# Changes to an antibody Fv directed at a Rhizoctonia solani DRBM domain-containing protein

The starting design was a 228-residue antibody Fv that sat across the strands and a neighbouring helix of its target, a DRBM domain-containing protein from Rhizoctonia solani.

Target: MSTNFSVNPDDFVMKLNNLLQAKGKLNTLSWRETSSGPAHGPEWTISAYINNQEYGYGTHRTKQGARHQAARMALDQLALLDSIDEDDLQEFD

Starting design: VH: QVQLQQWGAGLLKPSETLSLTCAVYGGSFSDGKWSWIRQPPGKGLEWIGEITQSGTTNYNPSLKSRVTMSVDTSKNQFSLKVSSVTAADTAVYFCARSELGIPHSFVWGKGTTVTVSS VL: QSVLTQPPSASGTPGQRVSISCSGSSSNYARLYVWWYQQLPGTAPKLLIFFDNKRPSGVPDRFSGSKSGTSASLAISGLRSEDEADYYCAARLPLLQVWVFGTGTKVTVL

This is the structural model for those sequences.
């Protein structure tokens, strides 16, 4: 019996929304979108802000791809923050 | 197209306060993060800090205790003060804008040489 | 403290390919993007590469960037005398809300 694994793309935007909702901070999440390059082939840049601080950013040919990259970075940064001991946290301003 | 013009006192004695100003032309002041970056003679670039139109700041942790940045939105200007200077603060100081259609990319001013004598 | 380390120098003759590394001190750098700046003698730096491998309008295609893990690379193919300059990588660290510049590389054209 063979087992078929479908590799689903991780929905990092949904994961970020869920994490922030669990922490009661979803209402602090906002996105900034910009584009550059030729009008018929733009490159999108998206930033994820939490409490008016940028935690993720990414670039992609599509808005969805750029949002995905920004969400993935934000999740990595939030996971890193949770793993930092108190001495390292004292260096945050 | 954004242009940056910077000025300030270029010769200081130890313990004085460095004060530089940068004026922003040809762009929206509200759409940028406004940075100061310095380069000691023969050495690399050091980011000092950034400020937004609303006055929100982020500073290099190694300099934070001595650095103050401010904005004057009526003049589209932002300023740097570095207190208690020493010879180690001798450098070319650049003002810069990020977010000029390319997020987090710097567009640099021409630089101002600041010398701290002994 | 977070550091982006570059070799202090690199050299080549006209027409050669020169590569400059930019190595992050933390695994955190693996998912971050890298910028490259060119600084000609006596001038302010200019953007050369952004988001690891993208060239702004007006930058020749003989400049290319790449990134693998915590290490980024700038390559200059078809080296020319006007490429003699200092080159800096940079990264934005979201946790600290700061920019970090690399230690810098002086490229000499022999």
């Amino acid at each position: 019996m063979s087992t078929n694994f479908s590799v689903n793309p991780d929905d990092f935007v949904m994961k970020l929304n869920n994490l922030l909702q669990a922490k009661g901070k979803l209402n602090t999440l906002s996105w900034r979108e910009t584009s550059s390059g030729p009008a018929h082939g733009p490159e999108w840049t998206i930033s994820a802000y939490i409490n008016n601080q940028e935690y993720g950013y990414g670039t992609h040919r599509t808005k969805q791809g750029a949002r995905h990259q920004a969400a993935r970075m934000a999740l990595d940064q939030l996971a890193l923050l949770d793993s930092i001991d108190e001495d390292d946290l004292q260096e945050f301003d | 197209q954004v242009q940056l013009q910077q000025w300030g006192a270029g010769l200081l004695k130890p313990s004085e306060t460095l004060s530089l100003t940068c004026a922003v032309y040809g762009g929206s002041f509200s759409d940028g993060k406004w940075s100061w970056i310095r380069q000691p003679p023969g050495k690399g670039l050091e980011w000092i800090g950034e400020i937004t139109q609303s006055g929100t700041t982020n500073y290099n942790p190694s300099l934070k205790s001595r650095v103050t940045m401010s904005v004057d939105t009526s003049k589209n200007q932002f300023s740097l003060k570095v207190s208690s200077v020493t010879a180690a603060d001798t450098a070319v100081y650049f003002c810069a804008r990020s977010e000029l259609g390319i997020p987090h990319s710097f567009v640099w001013g021409k630089g101002t040489t600041v010398t701290v004598s002994s | 403290q977070s550091v982006l380390t570059q070799p202090p120098s690199a050299s080549g003759t006209p027409g050669q390919r020169v590569s400059i590394s930019c190595s992050g001190s933390s695994s955190n750098y693996a998912r971050l993007y890298v910028w490259w700046y060119q600084q000609l003698p006596g001038t302010a730096p200019k953007l050369l590469i952004f988001f690891d491998n993208k060239r702004p309008s007006g930058v020749p295609d003989r400049f290319s960037g790449s990134k693998s893990g915590t290490s980024a690379s700038l390559a200059i193919s078809g080296l020319r005398s006007e490429d003699e300059a200092d080159y800096y990588c940079a990264a934005r660290l979201p946790l600290l809300q700061v920019w970090v510049f690399g230690t810098g590389t002086k490229v000499t054209v022999l």

All structures and outcomes described here are predictions from a structural model, unverified by measurement. Binder residues carry H: (heavy chain) or L: (light chain), target residues have no prefix, and numbering is sequential along each chain.

The light chain made most of the interface. L:Tyr33, L:Trp35, L:Phe51 and L:Arg92 gathered around Tyr57 on the strands, while L:Leu32, L:Pro94 and L:Leu95 met the helix. L:Arg31 and L:Lys54 formed salt bridges with Asp76 and Glu43, respectively, and H:His104 hydrogen-bonded to Glu54. This design was the first lead, and each new design was built on, and compared with, the current lead.

## L:Pro94→Tyr/L:Gln97→Tyr

Two CDR-L3 residues became tyrosine. L:Pro94 had rested against Tyr55 and Gln77, and L:Gln97 had touched Gln53 and hydrogen-bonded to the Glu54 backbone. Predicted binding strength was lower than for the current lead. No reliable placement on the target emerged; two large rings may have crowded a loop that had also lost proline's rigidity.

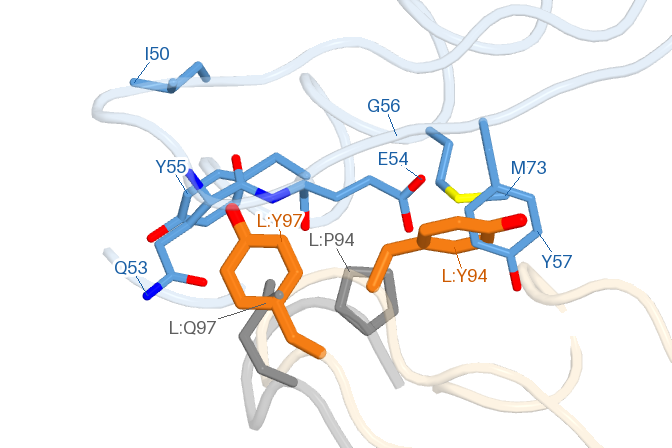
L:Pro94→Tyr/L:Gln97→Tyr laid onto the earlier pose near Gln53, Glu54 and Tyr55, with old side chains gray, new ones orange and target residues blue. Here and below, any dashes link polar atoms that lie close in one sampled model; the text goes by what most predictions agree on, which may be fewer bonds.

## L:Asn28→Tyr/L:Leu32→Glu

In CDR-L1, L:Asn28 had touched Leu80 and L:Leu32 had touched Met73, both on the helix. The tyrosine/glutamate form was predicted to grip the target less tightly. Its pose was uncertain, but a carboxylate would plausibly be a poor partner for nonpolar Met73.

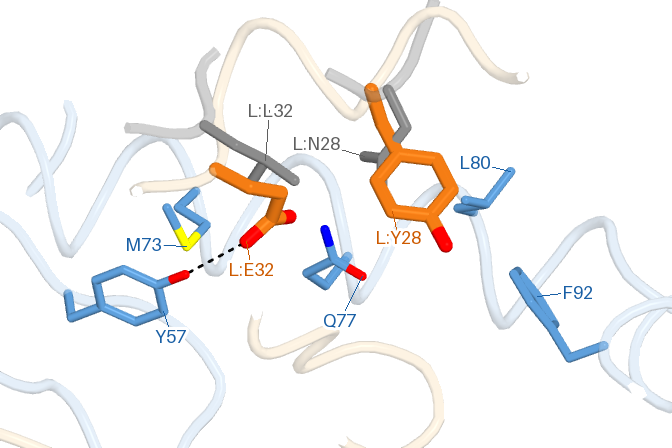
L:Asn28→Tyr/L:Leu32→Glu with Met73, Gln77 and Leu80.

## H:Gly101→Leu/L:Pro94→His

Leucine replaced H:Gly101, which had no lasting target contact in CDR-H3, and histidine replaced the proline beside Tyr55 and Gln77. Set against the current lead, this variant was a weaker predicted binder. It could not be placed with confidence. Loss of proline's backbone restraint was one possible cause, though neither change was tested alone.

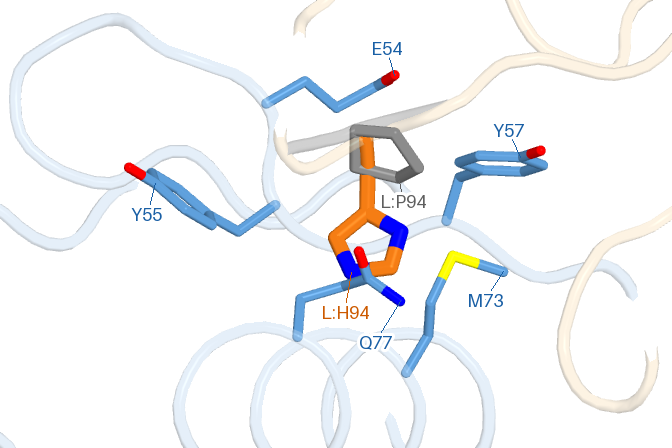
L:Pro94→His laid onto the earlier pose near Tyr55, Tyr57 and Gln77.

## L:Tyr33→Met/L:Arg92→Ile/L:Leu96→Gln

L:Tyr33 had covered Tyr57, Gly58 and Met73, L:Arg92 had held Tyr57 by packing and a backbone hydrogen bond, and L:Leu96 had made no consistent contact. The computed call on replacing all three: worse. No dependable pose resulted, perhaps because two of the partners of Tyr57 were altered at once.

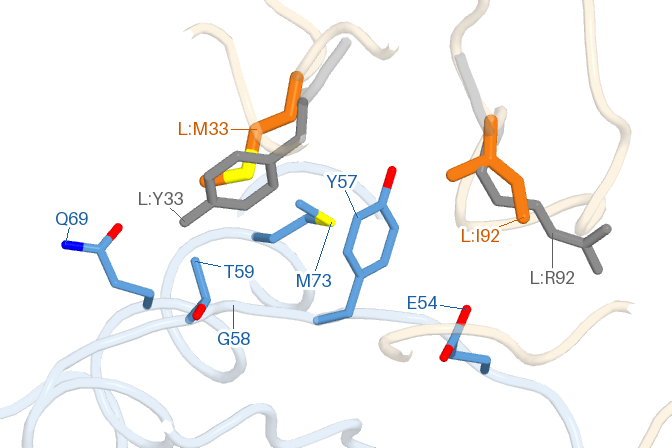
L:Tyr33→Met/L:Arg92→Ile laid onto the earlier pose near Tyr57, Gly58 and Met73.

## L:Asn28→Lys/L:Leu95→Ile

L:Asn28 had met Leu80, and L:Leu95 had lain against Gln77, Leu80 and Leu81. Lysine and isoleucine at these positions left the Fv a far stronger predicted binder, and it became the current lead.

L:Lys28 only grazed Gln77 and Leu80. L:Ile95 contacted Tyr55 and Leu81 and formed a backbone-to-backbone hydrogen bond with Glu54, while L:Pro94 gained Met73 and L:Gln97 lost its packing against Gln53. Better seating of CDR-L3 may have contributed, but the two changes could not be credited separately.

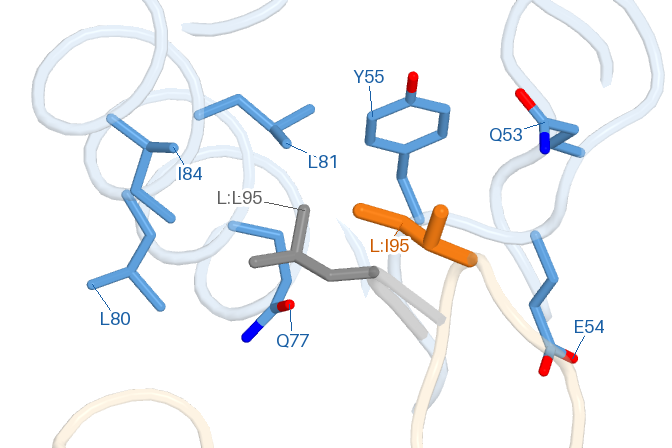
L:Leu95→Ile with Glu54, Tyr55 and Leu81.

## H:Gly101→Ala/L:Leu32→Phe/L:Phe51→Met

H:Gly101 had brushed Ser36 and Thr45, L:Leu32 had touched Met73, and L:Phe51 in CDR-L2 had spanned Thr45, Tyr57, Gly58 and Thr59. They became alanine, phenylalanine and methionine, and what followed for predicted binding was severe impairment. The pose was unresolved. Crowding at Met73 or loss of a flat ring against the strands could have been responsible.

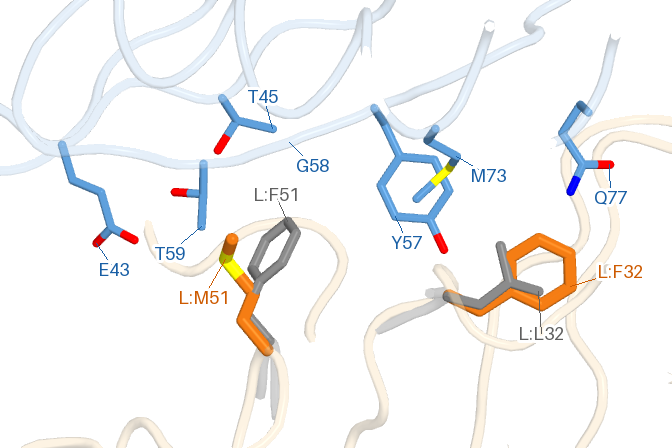
L:Leu32→Phe/L:Phe51→Met laid onto the earlier pose near Thr45, Tyr57 and Met73.

## H:Gly101→Ile/L:Leu93→Ile

Isoleucine replaced both H:Gly101, in faint contact with Ser36 and Thr45, and L:Leu93, which had no stable partner on the target. Predicted binding strength was higher than for the current lead, and both changes were carried forward.

The pose shifted. H:Ile101 lay against Arg32, whereas L:Ile93 scarcely reached Gln77. H:Ile102 gained Thr45, and L:Tyr33 gained packing against Thr59 and a hydrogen bond to its backbone. These additions apparently outweighed the loss of the H:Leu100–Tyr57 and L:Phe51–Gly58 contacts and an L:Arg92–Glu54 salt bridge.

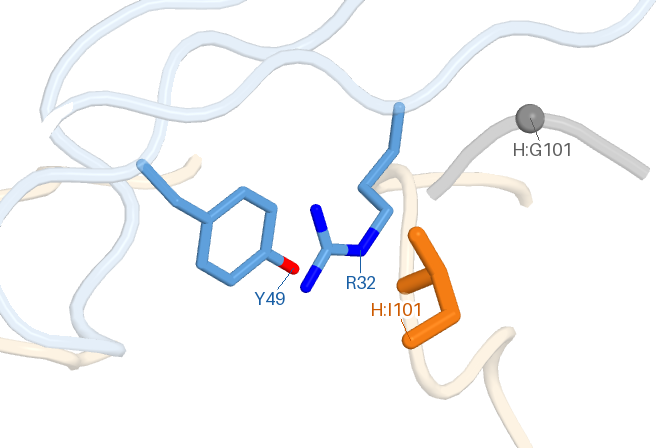
H:Gly101→Ile near Arg32 and Tyr49, with the old binder laid onto the new pose.

## H:Ile102→Arg/L:Lys54→Asn

H:Ile102 had covered Thr45, Ile46 and Ser47, and L:Lys54 had paired with Glu43. The arginine/asparagine form was predicted to grip far less tightly. H:Arg102 met Thr34 instead, and L:Asn54 hardly reached Glu43, although H:Ile101 gained Thr45. The lost salt bridge, which neutral asparagine cannot form, and the long charged side chain in CDR-H3 were both plausible costs.

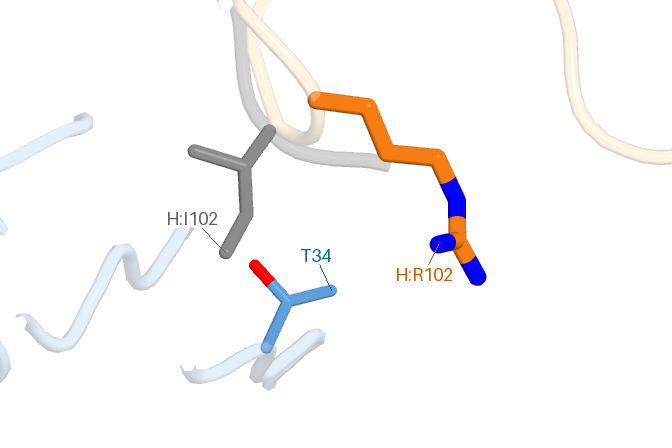
H:Ile102→Arg near Thr34, with the old binder laid onto the new pose.

## L:Tyr29→Lys/L:Pro94→Arg

L:Tyr29 had leaned on Leu80, while L:Pro94 had touched Tyr55, Tyr57 and Gln77 and hydrogen-bonded through its backbone to Gln53. Set against the current lead, the lysine/arginine variant was a far weaker predicted binder. It found no convincing pose, possibly because flexible cations suited these largely nonpolar contacts poorly.

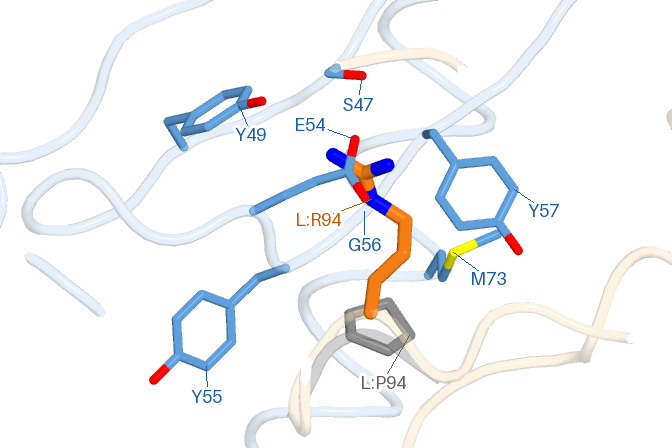
L:Pro94→Arg laid onto the earlier pose near Tyr55, Tyr57 and Met73.

## L:Phe51→Tyr/L:Pro94→Leu

Tyrosine replaced L:Phe51 over Thr45, Tyr57 and Thr59, and leucine replaced L:Pro94 among Gln53, Tyr55, Tyr57 and Gln77. The computed call: far worse.

In a shifted pose, L:Tyr51 lacked the Thr45 contact, and L:Leu94 reached Met73 but lacked the Gln53 bond. L:Leu32 lost Met73, L:Tyr33 lost Gly58 and its Thr59 hydrogen bond, and L:Tyr29 and L:Ile93 met Phe92 in the target's tail. The larger side chains may have pushed CDR-L1 out of position.

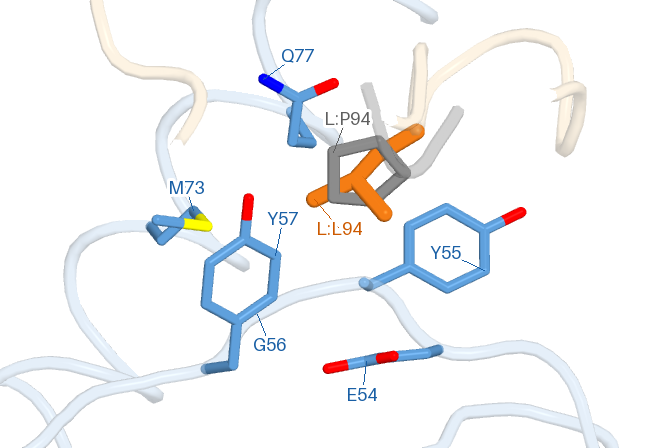
L:Pro94→Leu with Tyr55, Tyr57, Met73 and Gln77.

## L:Ile95→Tyr/L:Leu96→Trp

L:Ile95 had fitted among Tyr55, Gln77, Leu80 and Leu81, its backbone bonded to Gln77; L:Leu96 had no regular contact. Two aromatic replacements left the Fv a far weaker predicted binder. L:Tyr95 kept Gln77 and Leu81 but lost Tyr55 and Leu80, L:Trp96 reached Phe92, and L:Pro94 lost its Gln53 bond. A ring probably fitted between strand and helix less well than a branched side chain.

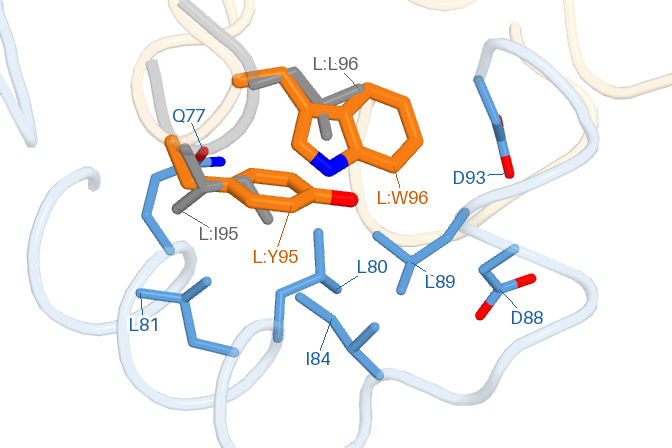
L:Ile95→Tyr/L:Leu96→Trp with Gln77, Leu80 and Leu81.

## H:Ile102→Glu/L:Pro94→Leu

H:Ile102 had lain along Thr45, Ile46 and Ser47, and L:Pro94 had engaged Gln53, Tyr55, Tyr57 and Gln77. They were changed to glutamate and leucine, and a large impairment of predicted binding followed.

H:Glu102 kept Thr45 and hydrogen-bonded to Ser47, but sat near the like charge of Glu54. L:Leu94 added Glu54, Met73 and a backbone bond to Gln77, and L:Val3 and L:Ile93 met Phe92. However, the L:Tyr33–Thr59, L:Phe51–Thr45 and L:Lys54–Glu43 packing contacts disappeared. Repulsion and a looser fit on the strands may have outweighed the gains.

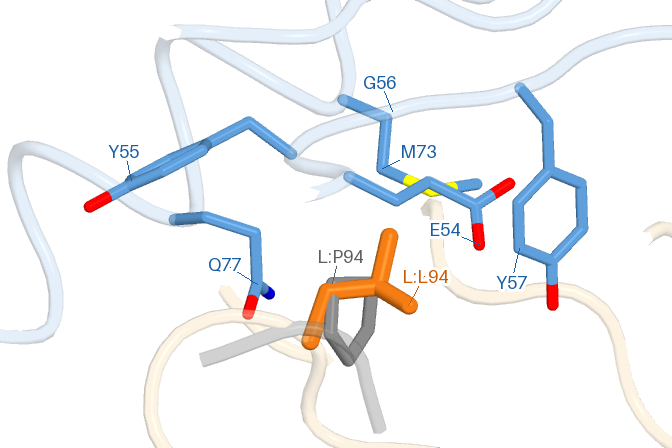
L:Pro94→Leu with Glu54, Tyr55, Tyr57 and Met73.

## H:Pro103→Gln/L:Arg31→Lys

H:Pro103 had no persistent target contact. L:Arg31 had formed a salt bridge with Asp76 and lain against Arg72 despite their like charges. Predicted binding strength for the glutamine/lysine variant was far lower than for the current lead. L:Lys31 kept the salt bridge but lost Arg72, and H:Gln103 remained unengaged. These small differences did not readily explain so large a drop; the proline may have supported the shape of CDR-H3.

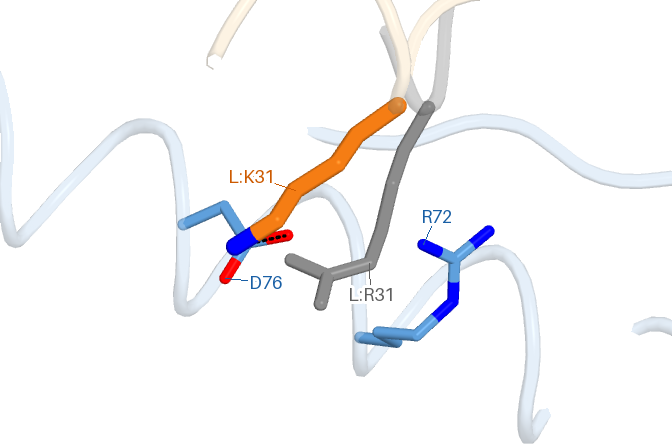
L:Arg31→Lys with Arg72 and Asp76.

## H:Ile101→Thr/H:Ile102→Leu

H:Ile101 had touched Arg32, and H:Ile102 had touched Thr45, Ile46 and Ser47. The threonine/leucine form was predicted to grip about as tightly and was not retained. H:Thr101 kept Arg32, and H:Leu102 met Thr45 and Tyr57, while L:Arg92 lost its hold on Tyr57. Threonine, β-branched like isoleucine, seemed an adequate substitute, and the exchanges at Tyr57 may have cancelled out.

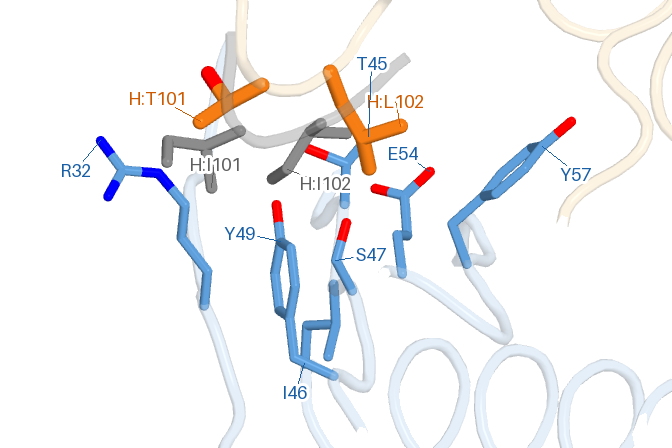
H:Ile101→Thr/H:Ile102→Leu with Arg32, Thr45 and Tyr57.

## L:Phe51→Leu/L:Ile95→Leu

Leucine replaced L:Phe51, over Thr45, Tyr57 and Thr59, and L:Ile95, among Tyr55, Gln77, Leu80 and Leu81. The variant was a roughly equivalent predicted binder, so the current lead stood. L:Leu51 kept only Tyr57, and the L:Tyr33–Thr59 and L:Arg92–Tyr57 packing was lost. L:Leu95 preserved isoleucine's contacts and added a backbone bond to Gln53, which perhaps compensated.

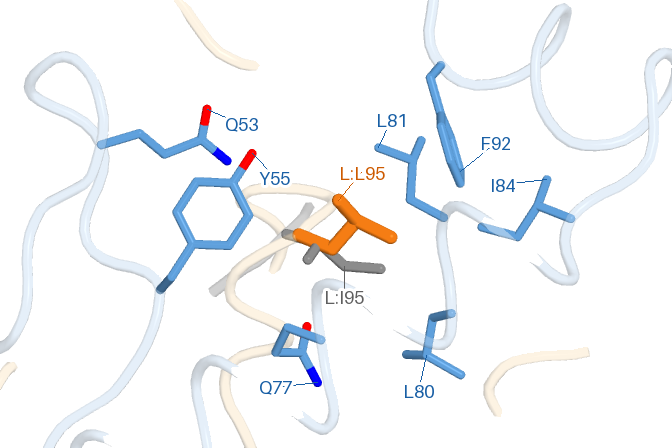
L:Ile95→Leu with Gln53, Tyr55, Gln77, Leu80 and Leu81.

## L:Lys54→Arg/L:Ile95→Phe

Arginine replaced the lysine paired with Glu43, and phenylalanine replaced the isoleucine linking Tyr55 to Gln77, Leu80 and Leu81. The computed call: worse. L:Arg54 kept the salt bridge and added a hydrogen bond to Thr59. L:Phe95 gained a backbone bond to Gln53 as L:Pro94 lost its own, but gave up Tyr55 and Leu81. The ring was the likelier liability, though it was not tested alone.

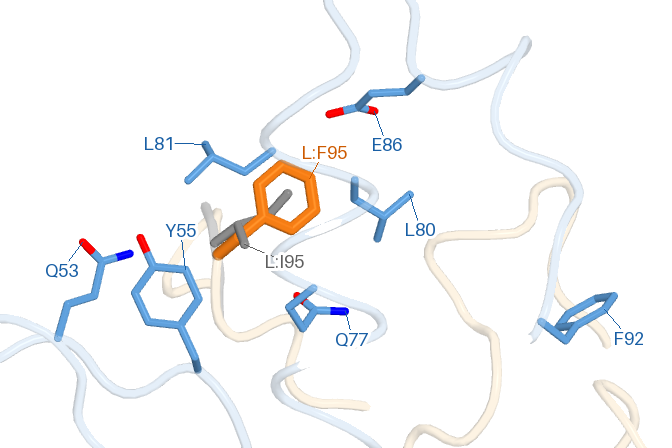
L:Ile95→Phe with Tyr55, Gln77, Leu80 and Leu81.

## H:Ile102→Ser/L:Leu32→Ile/L:Val98→Ala

H:Ile102 had covered Thr45, Ile46 and Ser47, L:Leu32 had touched Met73, and L:Val98 had no sustained contact. Serine, isoleucine and alanine left the Fv a stronger predicted binder, and it became the current lead.

H:Ser102 only skimmed Thr34, Thr45 and Ser47, L:Ile32 kept Met73, and L:Ala98 stayed unengaged. L:Lys28 exchanged Leu80 packing for a backbone bond to Gln77, L:Gln97 gained a bond to the Glu54 backbone, and L:Pro94 lost its Gln53 bond. The changed residues' own contacts did not explain the gain; the light-chain loops may have settled more favorably.

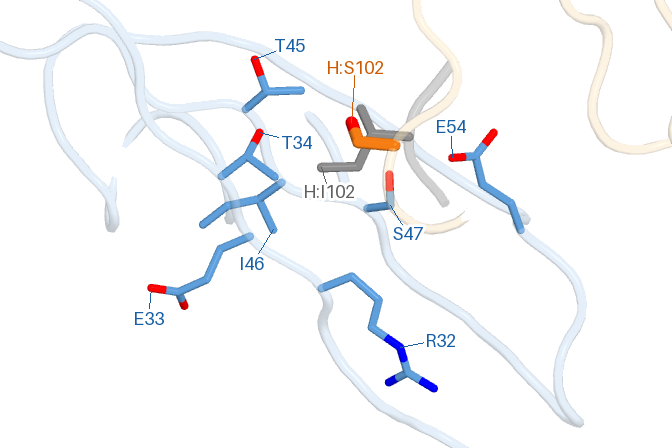
H:Ile102→Ser with Thr34, Thr45 and Ser47.

## The resulting design and what the predictions favor

The best design overall carried H:Gly101→Ile/H:Ile102→Ser and L:Asn28→Lys/L:Leu32→Ile/L:Leu93→Ile/L:Leu95→Ile/L:Val98→Ala. It was predicted to bind far better than the starting design, with a confidently modelled interface.

Final design: VH: QVQLQQWGAGLLKPSETLSLTCAVYGGSFSDGKWSWIRQPPGKGLEWIGEITQSGTTNYNPSLKSRVTMSVDTSKNQFSLKVSSVTAADTAVYFCARSELISPHSFVWGKGTTVTVSS VL: QSVLTQPPSASGTPGQRVSISCSGSSSKYARIYVWWYQQLPGTAPKLLIFFDNKRPSGVPDRFSGSKSGTSASLAISGLRSEDEADYYCAARIPILQAWVFGTGTKVTVL

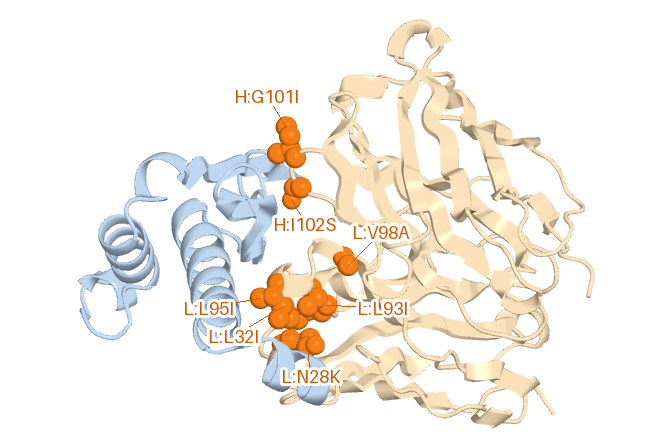
The whole final complex, with the target pale blue, the binder pale orange and side chains that differ from the start as orange spheres.

The predictions favored a light chain that surrounded Tyr57 with L:Tyr33, L:Trp35, L:Phe51 and L:Arg92, flanked by cations at L:31 and L:54 for Asp76 and Glu43. Toward the helix they favored compact nonpolar side chains: isoleucine or leucine at L:32 for Met73, proline at L:94, and isoleucine or leucine at L:95 for Gln77, Leu80 and Leu81. The heavy chain contributed less, with isoleucine or threonine at H:101 meeting Arg32 and an uncharged residue, serine in the best design, at H:102.

The predictions disfavored every design that replaced L:Pro94, put an aromatic ring at L:95, placed a charge at H:102, or gave L:32 glutamate or phenylalanine. Because changes always came in groups, these preferences remained inferences rather than isolated effects.